# Swaps in an antibody Fv against RecX

The target, regulatory protein RecX from Muribaculaceae: MTKKEFEERTGYTIPEDRYKEIEAMYLEAGEGIDKDAFCKDFKHHSDSVLLYRYYQQSTNLKEKLDDLRAERLETARLLIKEAADIDSATLRNQAIKLLGHKTYLREKIKLGIEFDAYDYELVTEFL

The starting Fv: VH: EVKLLESGPGLVAPSESLSITCTISGFPLKKYRMSWIRQPPGKGLEWLGVIWKDGDTYFNSLFKSRLSITRDNSKSQVFLEMDSLQTDDTAMYYCAKMFYSPDSDYWGQGTSVTVSS VL: EIVMTQSPKFMSTSIGDRVNITCKATQNVNSLLTWYQQKPGQSPQALIFLADTRYTGVPARFTGSGSGTDFTLTINNVKSEDLADYFCLQDTYESSTFGSGTKLEIK

A model of the two together, with the target as the first chain:
Amino acid sequence: MTKKEFEERTGYTIPEDRYKEIEAMYLEAGEGIDKDAFCKDFKHHSDSVLLYRYYQQSTNLKEKLDDLRAERLETARLLIKEAADIDSATLRNQAIKLLGHKTYLREKIKLGIEFDAYDYELVTEFL
Amino acid sequence: EVKLLESGPGLVAPSESLSITCTISGFPLKKYRMSWIRQPPGKGLEWLGVIWKDGDTYFNSLFKSRLSITRDNSKSQVFLEMDSLQTDDTAMYYCAKMFYSPDSDYWGQGTSVTVSS
Amino acid sequence: EIVMTQSPKFMSTSIGDRVNITCKATQNVNSLLTWYQQKPGQSPQALIFLADTRYTGVPARFTGSGSGTDFTLTINNVKSEDLADYFCLQDTYESSTFGSGTKLEIK
């Protein structure tokens, strides 16, 4: 399915980089996917819902979702380490944005990085 | 292998001062807080204080006026100073790395301090 | 000042029993609670942190529960090596407080 065809079926105009992501989901869902059904689902659902609905149709889609989740986790882990090394609230907040507060605190524990005063405040709210 | 070793005087006269050195190996001291705890013979644990990685210190309010905690990250050492000792300060003194990680709570074996004339 | 009160102070139990040790705080300490075991003649060893998370190597028969002011350490299927004193510890950025302690004996 071309970018032009997708835009015609959905009525959306999207950046090329965004379309590459959508095309990957469509191609990985396999040959059982109807173009109109996929475009309809795109209009009504988030990427995570789309991946879940089409997951059972492709082992490759499952593997790619797991790879993306692992990459996000590794990026957040690097941010947590660097935030602690240079005492950066900005990098900490980026890690929290990627993971959420609870997962951020749990990953910080797994990494062996000590809680600071701000982390103690987060524990009172989220753990 | 993580190792914490307390070294102190053993015997102290009443009204004198106590100095204990905690020597650390197996982890980078500069990244962690270090705590001091004591245990009088046959009694429970008493938290004395903590030194954070930036050098900030906090003390048990009962002992605050008599305590000093310092660190030397280049030597991997933490120091406890306590003034005006009395016989009820007789205890086992521990340094500890108290940490929220599955692999990372470590205590020294302790050093016995007896306050007696 | 936060006071941590443990109950019971003393307990005698049999191998295979289930034991509950409680720790009560005078004010909310959230989930910032650690359980320690101290065997005779040894330094304390940590069992559980953040109220419910076991340290590596701690047997699954040790479980922690609770939050806020009321916390429980449960020992299922007590073994002879569980003879020890048990302490809770609450901690904040600026202070820590040990519980009064519980002595567990095995019949």

The site is a RecX loop running from Gly112 to Asp116, flanked by helical residues including Ile109, Ala117, Tyr120, Val123 and Thr124. VH covers most of the loop, VL lies mainly against the helices, and both reach RecX Tyr120.

Binder residues carry a VH or VL label and are numbered sequentially along each chain. Every structure here is predicted, and every verdict on binding is computed from those structures rather than measured.

## VH Phe99 to Leu

In CDR-H3, VH Phe99 rests against RecX Gly112, Ile113 and Glu114. With Leu in its place the modelled interface improves, and this becomes the working design.

Leu keeps the contacts with RecX Gly112 and Glu114 but gives up Ile113, while VH Tyr100 leaves RecX Tyr120. Lost contacts do not explain a gain, though a smaller hydrophobic side chain may fit the loop more comfortably.

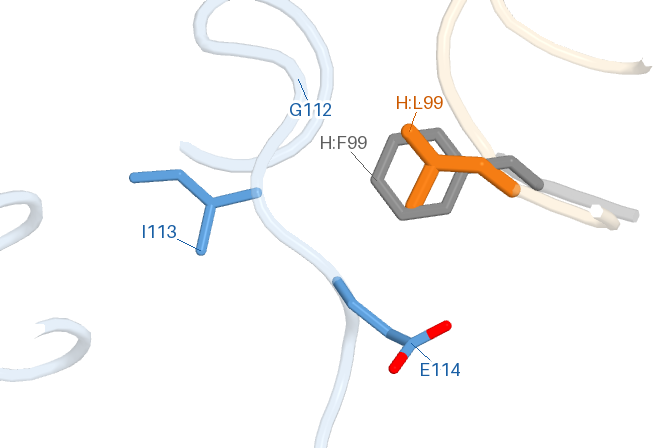
VH Phe99 (gray) to Leu (orange), beside RecX Gly112, Ile113 and Glu114 (blue). Each close-up shows one of several predicted models, with close polar atoms joined by dashes; only those that persist from model to model count as bonds in the text.

## VH Leu99 to Ile

VH Leu99, touching RecX Gly112 and Glu114, becomes its isomer Ile. The swap is expected to reduce affinity, so Leu stays.

Ile reaches only RecX Glu114, although VH Tyr100 regains RecX Tyr120. Branching nearer the backbone probably suits this loop less well.

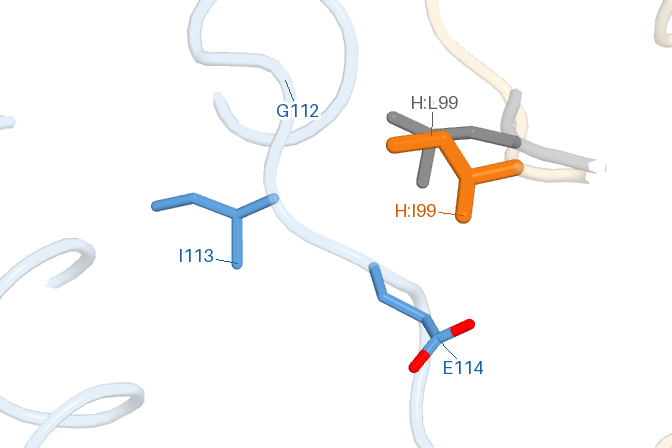
VH Leu99 to Ile, with RecX Gly112, Ile113 and Glu114.

## VH Tyr100 to Arg

Arg replaces VH Tyr100, which lies against RecX Phe115. The modelled interface deteriorates sharply, and the swap is dropped.

The Fv can no longer be placed reliably. A flexible, charged side chain is plausibly a poor substitute for a ring on this hydrophobic patch.

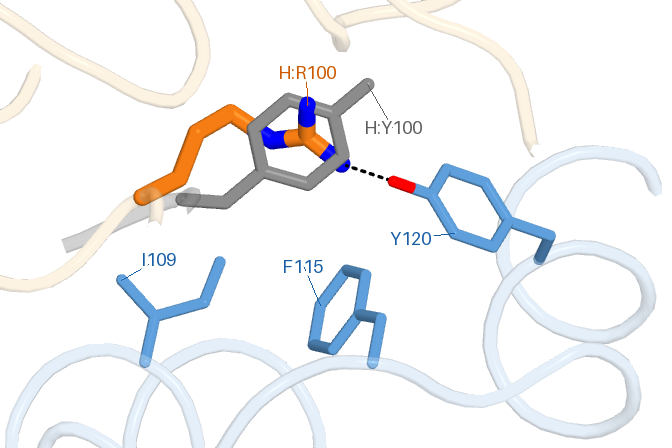
VH Tyr100 to Arg, with RecX Ile109, Phe115 and Tyr120.

## VH Tyr100 to Phe, VL Phe49 to Thr, VL Leu50 to Trp

VH Tyr100 contacts RecX Phe115, the framework residue VL Phe49 meets RecX Ile109, and VL Leu50 in CDR-L2 grazes both. Together these swaps are expected to reduce affinity greatly, and none is kept.

The predicted placement is uncertain. Thr may uncover RecX Ile109, or Trp may crowd it, but the three effects cannot be separated.

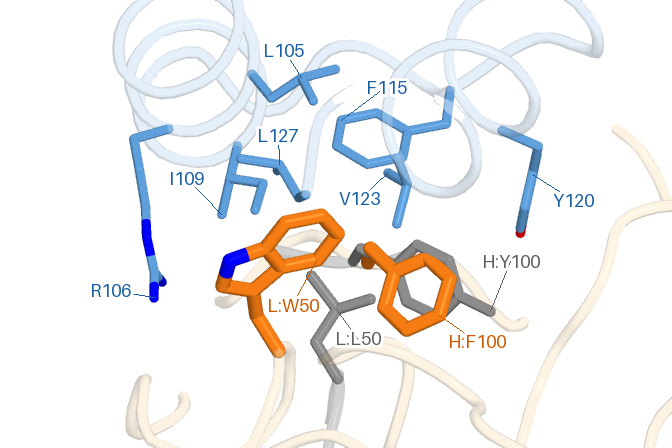
VL Leu50 to Trp and VH Tyr100 to Phe, near RecX Ile109, Phe115 and Tyr120.

## VH Met98 to Leu, Leu99 to Phe, Ser101 to Asp

VH Met98 brushes RecX Glu114, VH Leu99 sits on RecX Gly112 and Glu114, and VH Ser101 hydrogen-bonds to the RecX Ile109 backbone. With all three changed, the modelled interface deteriorates severely. The working design stands.

No dependable pose emerges. The starting design docks with VH Phe99, so that reversion is unlikely to be the whole cause. Asp is a suspect because its charged side chain cannot donate a hydrogen bond as Ser can.

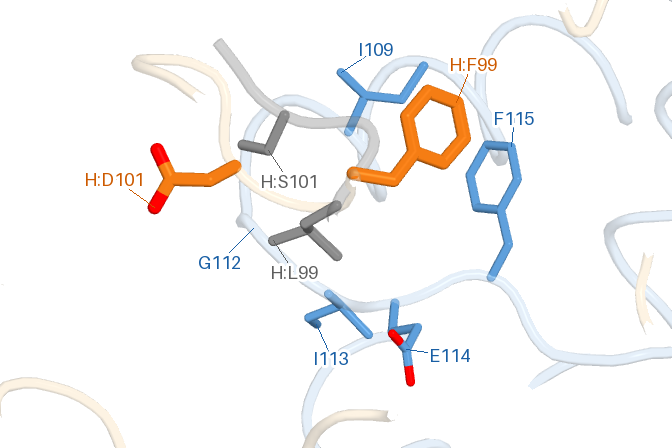
VH Leu99 to Phe and Ser101 to Asp, overlaid on the earlier pose beside RecX Ile109 and Gly112 through Phe115.

## VL Tyr93 to Phe

VL Tyr93 in CDR-L3 lies across RecX Asp116, Ala117 and Tyr120, and Phe removes its hydroxyl. Predicted affinity is essentially unchanged, and Tyr is retained.

Phe touches the same residues, suggesting that the ring does the work.

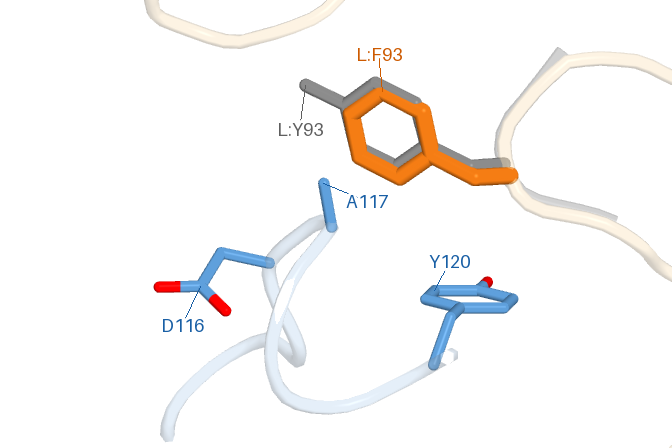
VL Tyr93 to Phe, with RecX Asp116, Ala117 and Tyr120.

## VH Tyr100 to Leu, VH Ser101 to Ala, VL Tyr93 to Phe

This design alters the VH ring on RecX Phe115, the VH serine bonded to RecX Ile109, and the VL ring over RecX Asp116, Ala117 and Tyr120. The modelled interface deteriorates, and the swaps are set aside.

The Fv shifts, none of the new residues holds a stable contact, and VH Tyr32 loses its hydrogen bond to RecX Gly112. Since VL Phe93 is neutral alone, the VH swaps are the likelier cause.

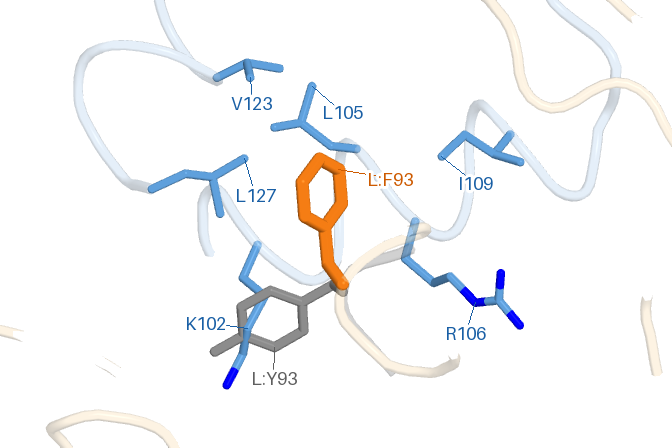
VL Tyr93 to Phe, with the old binder overlaid on the new pose and RecX Arg106, Ile109, Val123 and Leu127 drawn.

## VH Tyr32 to Pro

In CDR-H1, VH Tyr32 hydrogen-bonds to the backbone of RecX Gly112. Pro here is expected to reduce affinity substantially and is not adopted.

The model finds no trustworthy pose. Pro has neither a hydroxyl nor a backbone NH to donate a bond, and it may also distort the CDR.

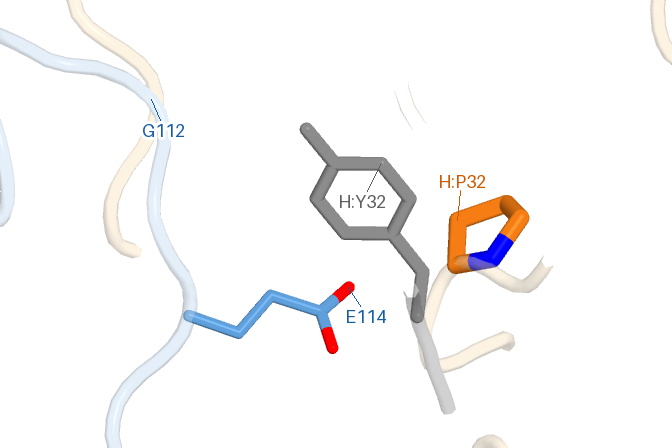
VH Tyr32 to Pro, with RecX Gly112 and Glu114.

## VL Tyr93 to Val

Val takes the place of the VL ring covering RecX Asp116, Ala117 and Tyr120. The modelled interface deteriorates steeply, so Tyr remains.

The docking is too uncertain to assign contacts. Val is probably too short to span the surface that either Tyr or Phe covers.

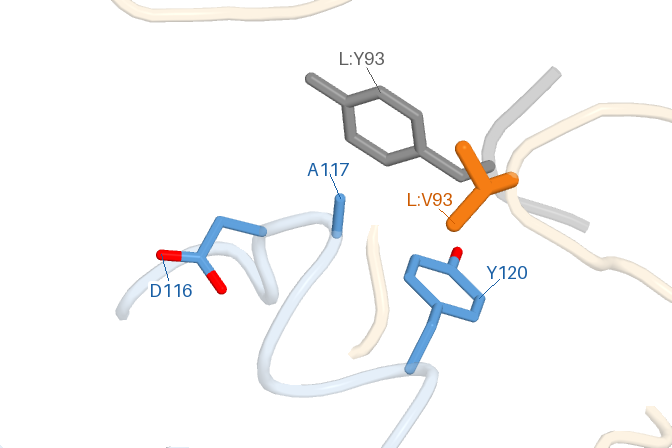
VL Tyr93 to Val, with RecX Asp116, Ala117 and Tyr120.

## VL Thr92 to Asn

VL Thr92 in CDR-L3 only skims RecX Tyr120. Swapping it for Asn is expected to enhance affinity, and Asn joins the working design.

Asn touches that tyrosine just as lightly, so its contacts leave the gain unexplained. The effect could be indirect, through the shape of CDR-L3 or the seating of the Fv.

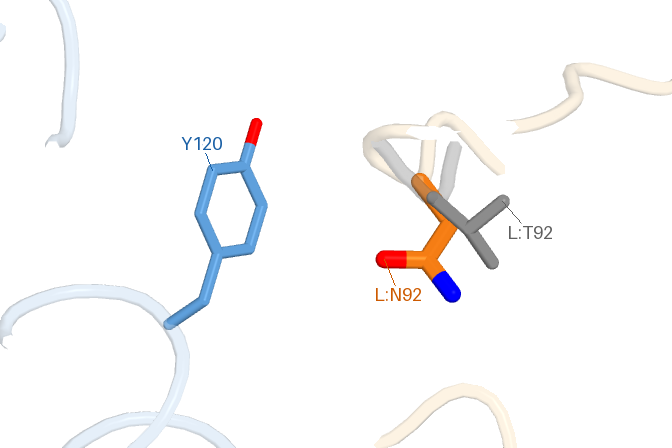
VL Thr92 to Asn beside RecX Tyr120, with the old binder overlaid on the new pose.

## VL Ser31 to His, Leu32 to Thr, Asp52 to Thr

In the working design, VL Ser31 touches RecX Leu127 and hydrogen-bonds to its backbone. VL Leu32 presses on RecX Tyr120 and Val123, and VL Asp52 forms a salt bridge with RecX Lys102. When all three are swapped, the modelled interface deteriorates drastically, and none carries forward.

No reliable arrangement is predicted. A hydrogen bond, hydrophobic packing and a charge pair are all at stake, and any of them could matter.

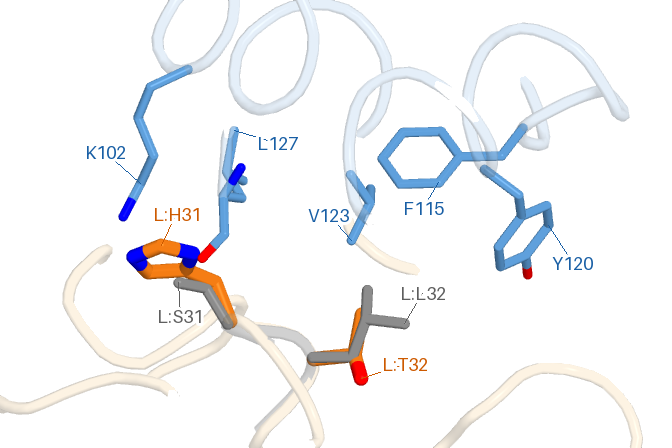
VL Ser31 to His and Leu32 to Thr, overlaid on the earlier pose near RecX Tyr120, Val123 and Leu127.

## VH Tyr100 to Phe, VL Asn30 to His, VL Thr53 to Phe

VH Tyr100 now lies along RecX Ile109 and Gly112 through Phe115, hydrogen-bonding to the Phe115 backbone. VL Asn30 touches RecX Val123, and VL Thr53 both contacts and hydrogen-bonds to RecX Arg106. The modelled interface improves with these swaps, and all three enter the working design.

VH Phe100 settles against RecX Phe115 and Tyr120, VL His30 against RecX Thr124, and VL Phe53 against RecX Ile109. VL Leu50 also gains packing with RecX Phe115. Better hydrophobic coverage may outweigh the lost hydrogen bonds, although no single swap can take the credit.

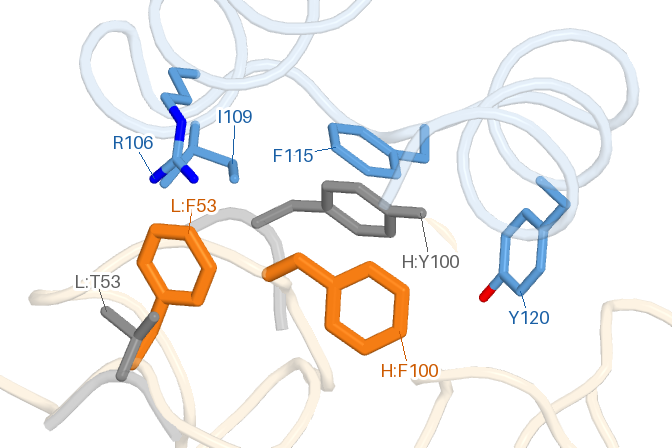
VH Tyr100 to Phe and VL Thr53 to Phe near RecX Arg106, Ile109, Phe115 and Tyr120, with the old binder overlaid on the new pose.

## VH Trp52 to Leu

VH Trp52 in CDR-H2 leans on RecX Glu114 and Tyr120. Leu is expected to reduce affinity by a wide margin, so Trp stays.

Leu makes no lasting contact. VH Tyr32 trades its bond to RecX Gly112 for packing against Glu114, VH Arg33 loses its packing on that glutamate, and VH Leu99 leaves RecX Gly112. The broad indole seems to help seat these residues on the loop.

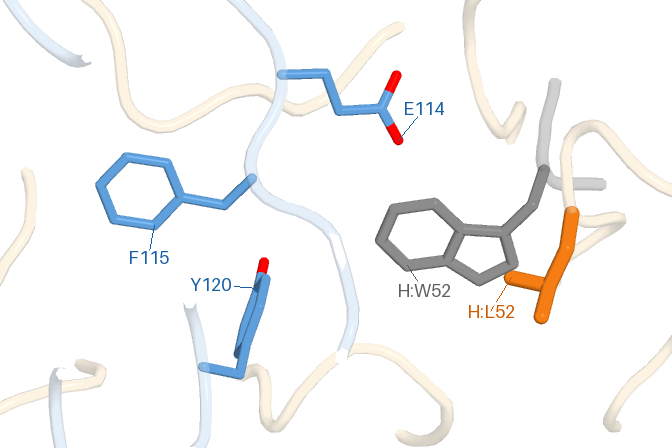
VH Trp52 to Leu, with RecX Glu114, Phe115 and Tyr120.

## VL Tyr93 to Ile

VL Tyr93, still over RecX Asp116, Ala117 and Tyr120, becomes Ile. The modelled interface deteriorates greatly, and the swap is discarded.

The complex has no well-defined pose. With Phe tolerated and both Val and Ile disfavored, this position appears to need a flat ring, with hydrophobicity alone falling short.

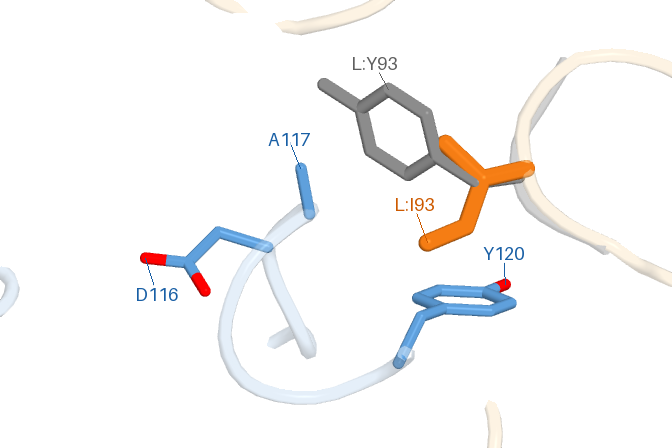
VL Tyr93 to Ile, overlaid on the earlier pose beside RecX Asp116, Ala117 and Tyr120.

## VH Arg33 to Ile

VH Arg33 in CDR-H1 engages RecX Glu114 through a salt bridge, packing and a backbone hydrogen bond, and also hydrogen-bonds to RecX Tyr120. Changing it to Ile is expected to reduce affinity sharply, and Arg is kept.

The prediction cannot position the Fv with confidence. The likely reason is that Ile offers neither the charge nor the side-chain hydrogen bonds of Arg.

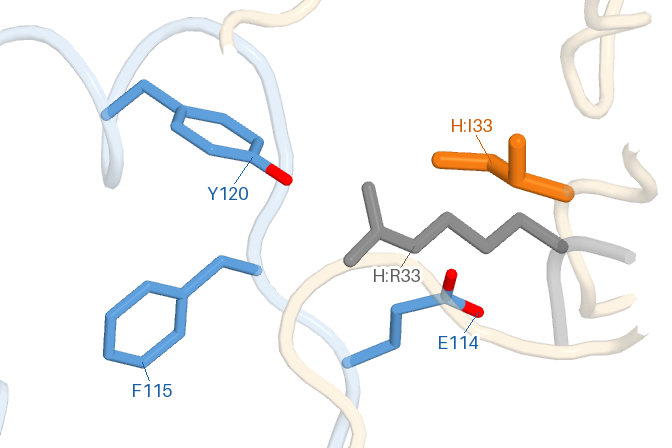
VH Arg33 to Ile, with RecX Glu114, Phe115 and Tyr120.

## The final design

The best design combines VH Leu99 and Phe100 with VL His30, Phe53 and Asn92: VH: EVKLLESGPGLVAPSESLSITCTISGFPLKKYRMSWIRQPPGKGLEWLGVIWKDGDTYFNSLFKSRLSITRDNSKSQVFLEMDSLQTDDTAMYYCAKMLFSPDSDYWGQGTSVTVSS VL: EIVMTQSPKFMSTSIGDRVNITCKATQNVHSLLTWYQQKPGQSPQALIFLADFRYTGVPARFTGSGSGTDFTLTINNVKSEDLADYFCLQDNYESSTFGSGTKLEIK

Its modelled interface improves greatly on the start and is predicted with confidence. It also includes a salt bridge from the unchanged VH Lys31 to RecX Asp85.

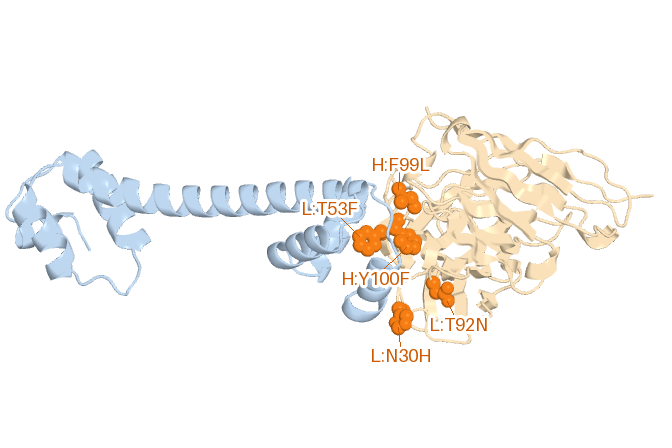
The final complex, with RecX in pale blue, the Fv in pale orange and side chains that differ from the start as orange spheres.

## What RecX wants from a binder

The predictions favor an interface centered on RecX Glu114 and Tyr120, with a positively charged Arg at VH 33, a broad Trp at VH 52 and an aromatic ring at VL 93. VL Leu32 and Asp91 also contact RecX Tyr120, though neither is tested alone. Along the RecX loop, VH 99 does better with Leu than Phe or Ile, while VH Tyr32 and Ser101 supply hydrogen bonds to the target backbone.

Around RecX Ile109 and Phe115, the models favor hydrophobic cover from VH Phe100 and VL Phe49, Leu50 and Phe53. That evidence comes mostly from combined swaps, as does the support for VL His30. Asn is preferred to Thr at VL 92, for unclear reasons.

The predictions argue against aliphatic replacements for the rings at VH 52 and VL 93, Arg at VH 100, Pro at VH 32, and giving up the charged partner of RecX Glu114.